# Redesigning a minibinder for a DNA primase/nucleoside triphosphatase C-terminal domain-containing protein

The surface this binder covers is mostly helical and runs out into the target's C-terminal tail, with small hydrophobic side chains lying among acidic ones. The 90-residue binder meets it with its second and fourth helices. All structures and binding effects described here are computed, not measured.

Target sequence: MTKVPLDEFLCECVDRSPDHDGLALEELYGLYVSWCVLRETEPASDRAFRAGLGEAKINPVRRGRCPGLAMTGSASADYIVHRELPLVAL

Starting binder sequence: SRRIERMREALPSLGKEDLLLGAIDIFREIRDMLRSGELSREEAMSLSQRMYNFAEEVLRRKAGSGLKELLKVLRRIARKYMELFERLAQ

Predicted starting complex, target first:
């Protein structure tokens, strides 16, 4: 089993939407981190995650965005809130 | 407020994942009312708790796969906003 369960993440959290402007790598990683938190697993590093995306042929094209991808699933709601609100110290 | 009540009344008609987005919209409205002075901190906290309890009830009635994860996300959303509301007076 790979350290980055990318297929499962993409299946649960990302829709293919040809009309969508796409997602930046930063957005994809943030969404992945939210997904990991909800599963109570430790996320892989940004570098390892990006390498996995490259193997899956998900790469930014223009303006740093991976075209045709949209967020979905419960992790996207978690990501939206974390992005919008500042982190609170523990 | 009548706007928040309309938003609450719409929650049961939403799909499970859209319900999470609907809850976020309700918390955003509470935030805006707190910022404008339409709600005190105590009122915002009380209303937030009631909206969370209602959203949880709606999710449980929809029963299905992924309920545990959806409840975890809803709880995380509510916690983040309520922490924000407690700190806005600082």
């Amino acid at each position: 089993m790979t350290k980055v369960p990318l297929d499962e993440f993409l299946c649960e959290c990302v829709d293919r939407s040809p009309d969508h402007d796409g997602l930046a790598l930063e957005e994809l990683y943030g969404l992945y981190v939210s997904w990991c938190v909800l599963r109570e697993t430790e996320p892989a590093s940004d570098r390892a995650f990006r390498a996995g995306l490259g193997e899956a042929k998900i790469n930014p094209v223009r303006r740093g965005r991976c075209p045709g991808l949209a967020m979905t699933g419960s992790a996207s709601a978690d990501y939206i809130v974390h992005r919008e609100l500042p982190l609170v110290a523990l | 407020s009548r706007r928040i009540e309309r938003m609450r009344e719409a929650l049961p008609s939403l799909g499970k994942e859209d319900l999470l987005l609907g809850a976020i919209d309700i918390f955003r409205e509470i935030r805006d009312m707190l910022r404008s002075g339409e709600l005190s901190r105590e009122e915002a906290m009380s209303l937030s708790q009631r909206m969370y309890n209602f959203a949880e009830e709606v999710l449980r009635r929809k029963a299905g796969s992924g309920l545990k994860e959806l409840l975890k996300v809803l709880r995380r959303i509510a916690r983040k906003y309520m922490e924000l509301f407690e700190r806005l007076a600082q």

Each round tests a mutation on the best design so far. Headings name binder residues.

## Round 1: Ile77 to Leu

Imagine changing only Ile77 to Leu. How would affinity compare? It is predicted to be lower.

Ile77, on the fourth helix, rests against target Val81. Leucine is equally large and hydrophobic but branches differently, so shape may matter here. The variant has no reliable modelled arrangement to confirm this, and isoleucine stays.

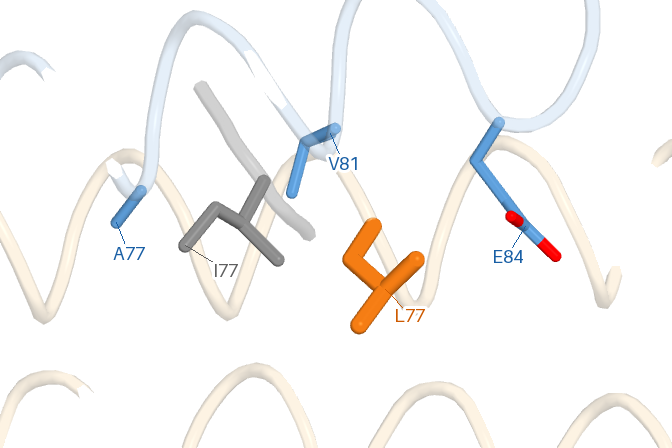
Binder Ile77 (old, gray) to Leu (new, orange), with target Ala77, Val81 and Glu84 in blue. These views use one predicted model apiece and draw its polar contacts as dashes; the discussion ignores those that don't recur across predictions.

## Round 2: Arg28 to Gly

Would you call Arg28 to Gly a gain or a loss? A large predicted loss.

From the second helix, Arg28 forms a salt bridge with target Glu84. Glycine removes that charge and tends to loosen helices, either of which could explain why no convincing complex emerges. Arginine remains.

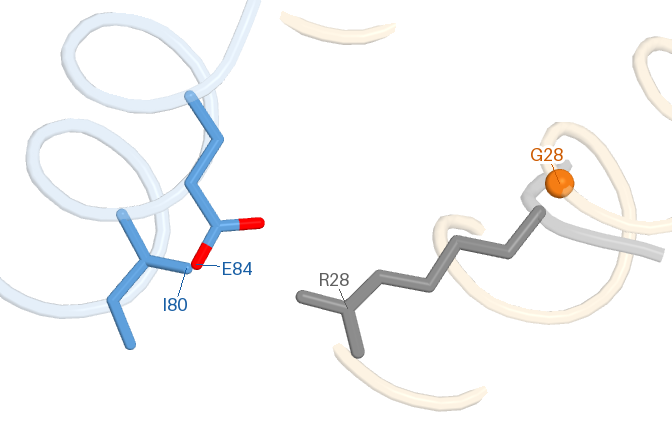
Arg28 to Gly, with target Ile80 and Glu84.

## Round 3: Leu20 to Lys

Is Leu20 to Lys an upgrade? No, it is a severe predicted downgrade.

Leu20, on the second helix, covers target Ser74 and Ala77. The variant cannot be placed with confidence, plausibly because lysine brings a charge into a snug, uncharged patch. Leucine is kept.

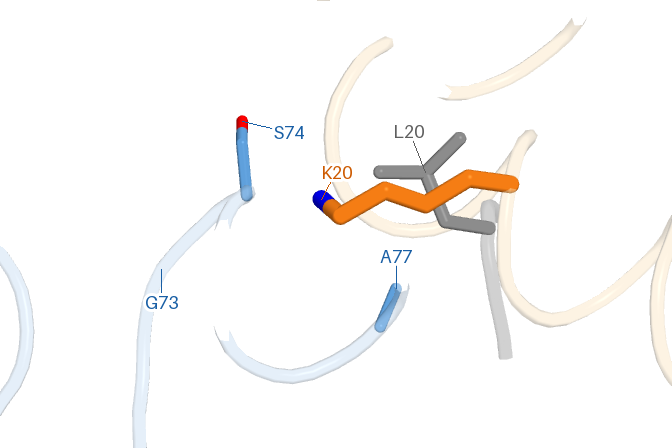
Leu20 to Lys, with target Gly73, Ser74 and Ala77.

## Round 4: Glu69 to Ile

What affinity change is expected from Glu69 to Ile? An increase.

Glu69, on the fourth helix, hydrogen-bonds to target Ser74, whereas isoleucine leans on target Leu38. Covering that hydrophobic side chain seems worth more than a polar bond that water can replace. Ile69 joins the best design so far.

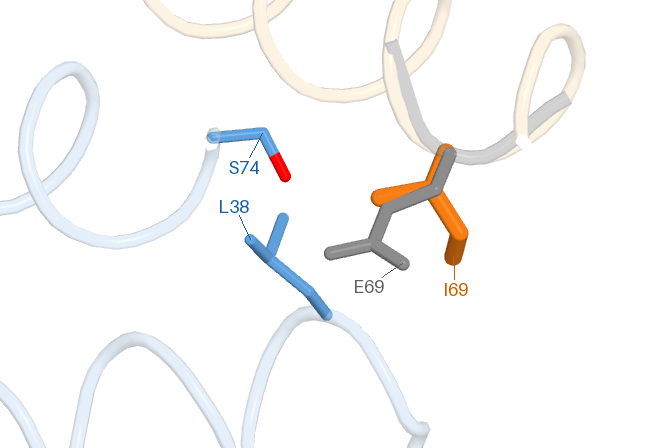
Glu69 to Ile, with target Leu38 and Ser74.

## Round 5: Tyr81 to Trp

Would Tyr81 to Trp help or hurt? It is predicted to hurt badly.

Tyr81, on the fourth helix, lies against target Val81 and Leu85 and hydrogen-bonds to target Glu84. Tryptophan's double ring may be too bulky, though the variant's placement is too uncertain to show a clash. Tyrosine stays.

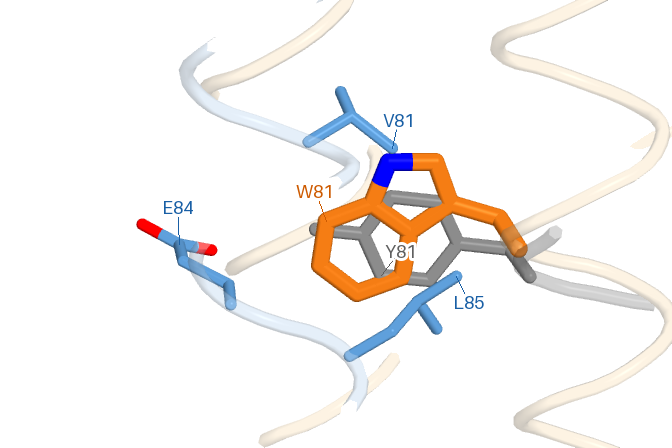
Tyr81 to Trp, with target Val81, Glu84 and Leu85.

## Round 6: Ile24 to Lys

Suppose Ile24 becomes Lys. Where does affinity go? Far lower, by prediction.

Ile24, on the second helix, nestles against target Ala77 and Val81. Lysine yields no trustworthy complex, probably because burying a charge against these nonpolar residues is costly. The mutation is dropped.

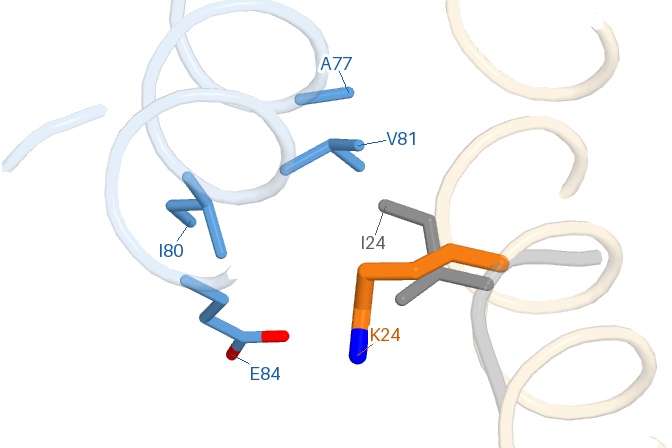
Ile24 to Lys, with target Ala77, Ile80, Val81 and Glu84.

## Round 7: Glu17 to Asp

In your view, is Glu17 to Asp a gain or a loss? Seemingly neither; the prediction is a wash.

Glu17, on the second helix, touches Gly73 in a target loop. The shorter aspartate keeps that contact and adds a hydrogen bond to the backbone of target Ser74, with no apparent benefit. Glutamate remains.

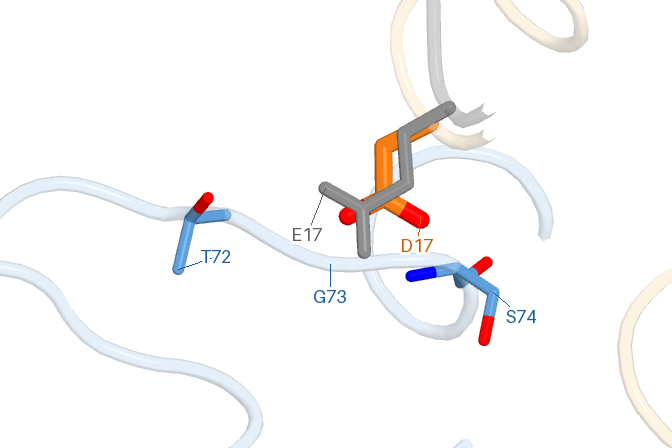
Glu17 to Asp, with target Thr72, Gly73 and Ser74.

## Round 8: Arg28 to Lys

Does Arg28 to Lys count as an upgrade? No, it is modelled as a major downgrade.

Lysine keeps the salt bridge to target Glu84, but that residue loses its bridge to binder Arg31 and its hydrogen bond to binder Tyr81. Arginine's broad, flat tip may hold the glutamate where these neighbors can reach it. Charge alone appears insufficient, and Arg28 stays.

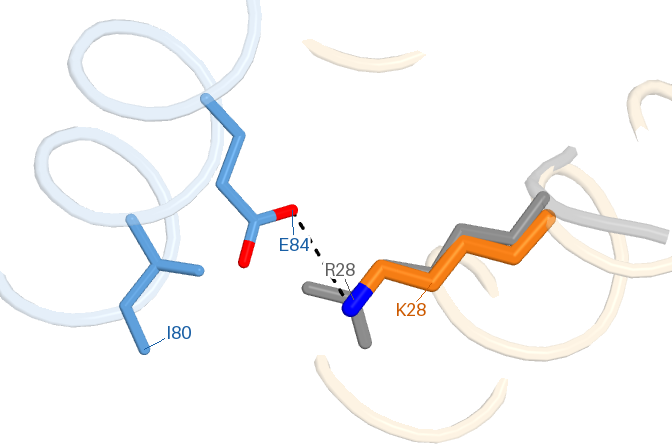
Arg28 to Lys, with target Ile80 and Glu84.

## Round 9: Tyr81 to Phe

What should Tyr81 to Phe do to affinity? Nothing to speak of is predicted.

Phenylalanine gives up the hydrogen bond to target Glu84 but still meets target Val81 and Leu85. Taken with tryptophan, this suggests that ring size matters more than the hydroxyl. Tyrosine is retained.

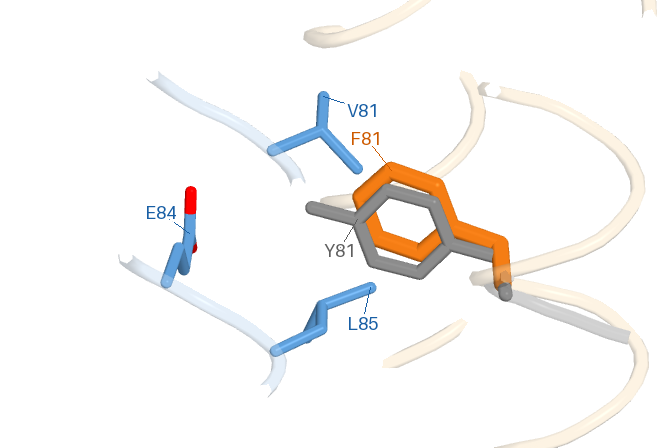
Tyr81 to Phe, with target Val81, Glu84 and Leu85.

## Round 10: Ile77 to Met

Will Ile77 to Met help or hurt the interaction? It is predicted to help greatly.

Methionine contacts target Val81, as isoleucine does. In addition, binder Ile24 now reaches target Ile80, and binder Val73 reaches target Ala77. A flexible, unbranched chain may let the helices settle together in a way that branched isoleucine and leucine do not. Met77 is carried forward.

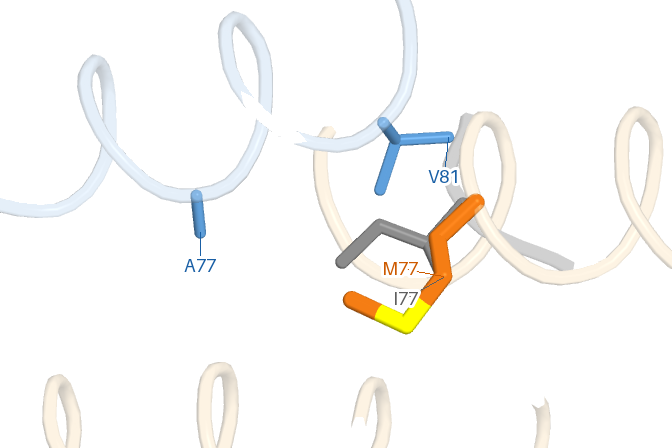
Ile77 to Met, with target Ala77 and Val81.

## Round 11: Arg76 to Tyr

Picture the binder with Arg76 changed to Tyr. How does affinity compare? It is predicted to be much lower.

Arg76, on the fourth helix, forms a salt bridge with target Asp78 and hydrogen-bonds to target His82. Tyrosine cannot supply the charge, a likely reason that no dependable binding arrangement appears. Arginine stays.

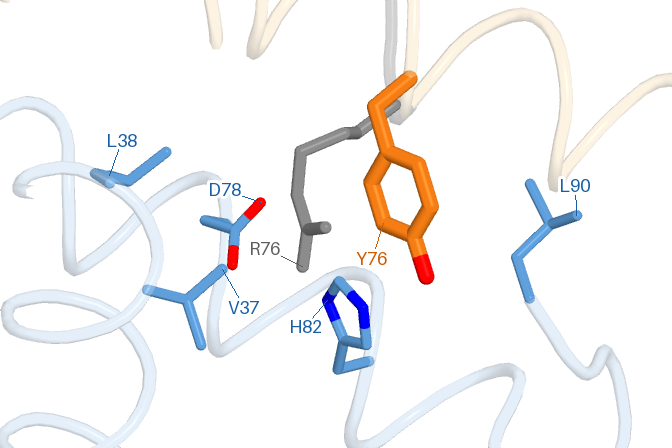
Arg76 to Tyr, laid onto the earlier design's pose, with target Leu38, Asp78 and His82.

## Round 12: Lys80 to Ser

Would you judge Lys80 to Ser a gain or a loss? Neither, according to the prediction.

Lys80, on the fourth helix, now stretches along target Val81, His82, Leu85 and Val88, hydrogen-bonding to the backbone of the last two. Serine offers only a hydrogen bond to target His82. Binder Arg76 also settles against that histidine, while binder Arg28 sits less snugly on target Glu84. The contacts do not explain why losing so much costs so little. Lysine remains.

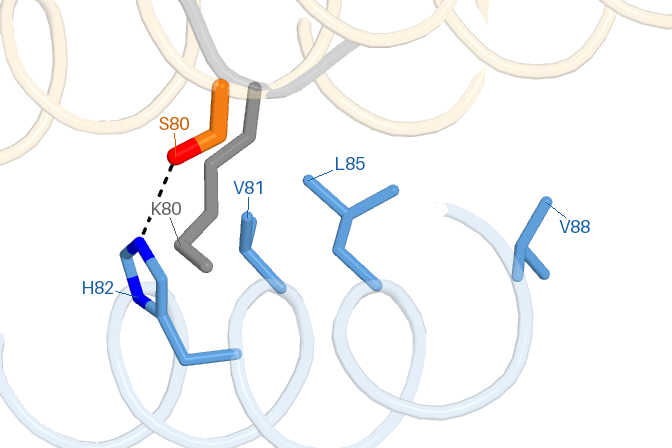
Lys80 to Ser, with target Val81, His82, Leu85 and Val88.

## Round 13: Tyr81 to Phe

With Met77 in place, is Tyr81 to Phe an upgrade? No, more of a predicted sidegrade.

The ring again keeps target Val81 and Leu85 and loses the hydrogen bond to target Glu84, against which binder Arg28 also fits less closely. The hydroxyl looks dispensable in both settings, but with nothing gained, tyrosine stays.

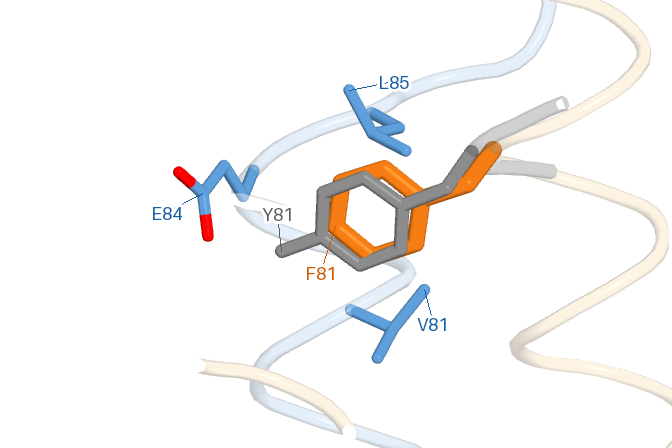
Tyr81 to Phe, with target Val81, Glu84 and Leu85.

## Round 14: Lys80 to Glu

What change in affinity is expected from Lys80 to Glu? A steep decrease.

Glutamate hydrogen-bonds to target His82 and touches target Leu85, but loses lysine's backbone bonds. Farther away, binder Ile69 leaves target Leu38, binder Lys72 loses its bond to the backbone of target Val37, and binder Arg28 comes close to the like-charged target Arg83. Since serine is tolerated, the likely trouble is a negative charge near an acidic surface, shifting the whole fit. Lys80 is kept.

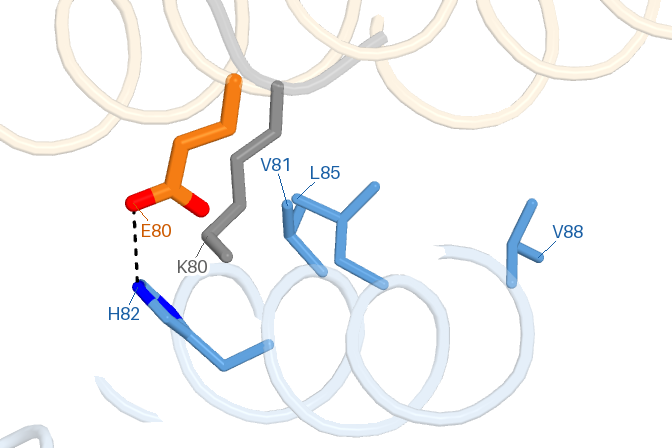
Lys80 to Glu, with target Val81, His82, Leu85 and Val88.

## Round 15: Glu83 to Lys

Would Glu83 to Lys help or hurt? It is predicted to help.

Glu83, on the fourth helix, touches Val88 in the target's tail. Lysine preserves that contact and hydrogen-bonds to the backbone of target Ala89, while binder Arg76 gains contact with target Leu90. Unlike glutamate, lysine can donate a bond to a backbone carbonyl, which may steady the tail. Lys83 is adopted.

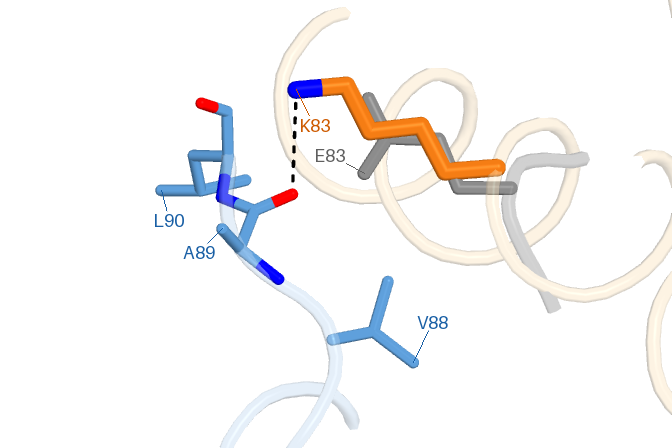
Glu83 to Lys, with target Val88, Ala89 and Leu90.

## Round 16: Leu84 to Ala

Imagine Leu84 trimmed to Ala. How would affinity compare? It is predicted to be roughly unchanged.

Leu84, on the fourth helix, only grazes target Leu85 and Val88. Alanine rests against target Leu85, and binder Arg31 and Tyr81 draw closer to target Glu84. Leucine's bulk seems to add little, but trimming it brings no advantage, so it stays.

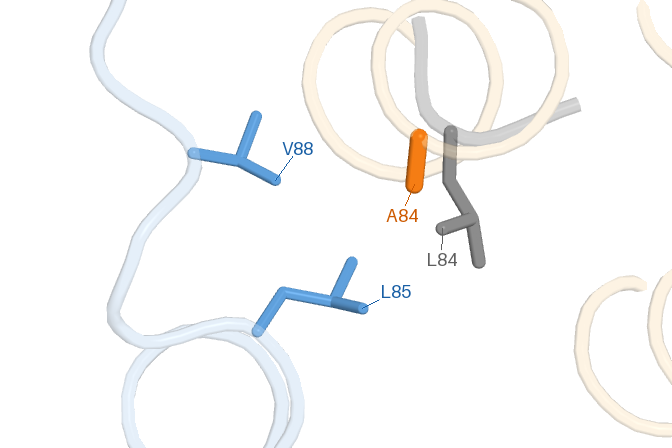
Leu84 to Ala, with target Leu85 and Val88.

## What this target wants from a binder

The best design overall carries Glu69 to Ile, Ile77 to Met and Glu83 to Lys. It is predicted to bind far better than the starting design, with a confidently modelled interface.

Final binder sequence: SRRIERMREALPSLGKEDLLLGAIDIFREIRDMLRSGELSREEAMSLSQRMYNFAEEVLRRKAGSGLKILLKVLRRMARKYMKLFERLAQ

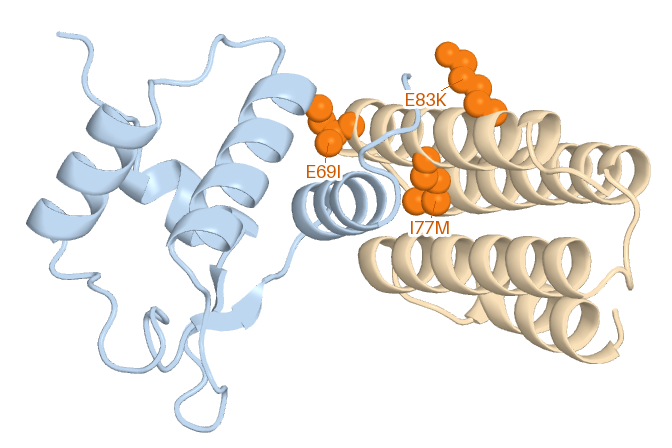
The final complex, with the target pale blue, the binder pale orange and side chains that differ from the start as orange spheres.

The predictions favor a hydrophobic center, with binder Leu20, Ile24, Val73 and Met77 covering the target helix from Ser74 to Val81. Beside it, they favor binder Ile69 against target Leu38 and a single aromatic ring, tyrosine or phenylalanine, at binder position 81.

Around that center, they favor positive charge. Binder Arg28 and Arg31 pair with target Glu84, binder Arg76 with target Asp78, and binder Lys72 with target Glu40, although Arg31, Lys72 and Val73 are never themselves mutated. Binder Lys83 engages the backbone of the target's tail.

On the binder, the predictions tolerate aspartate at 17, serine at 80 and alanine at 84. They disfavor lysine at 20 or 24, glycine or even lysine at 28, tyrosine at 76, leucine at 77, glutamate at 80 and tryptophan at 81.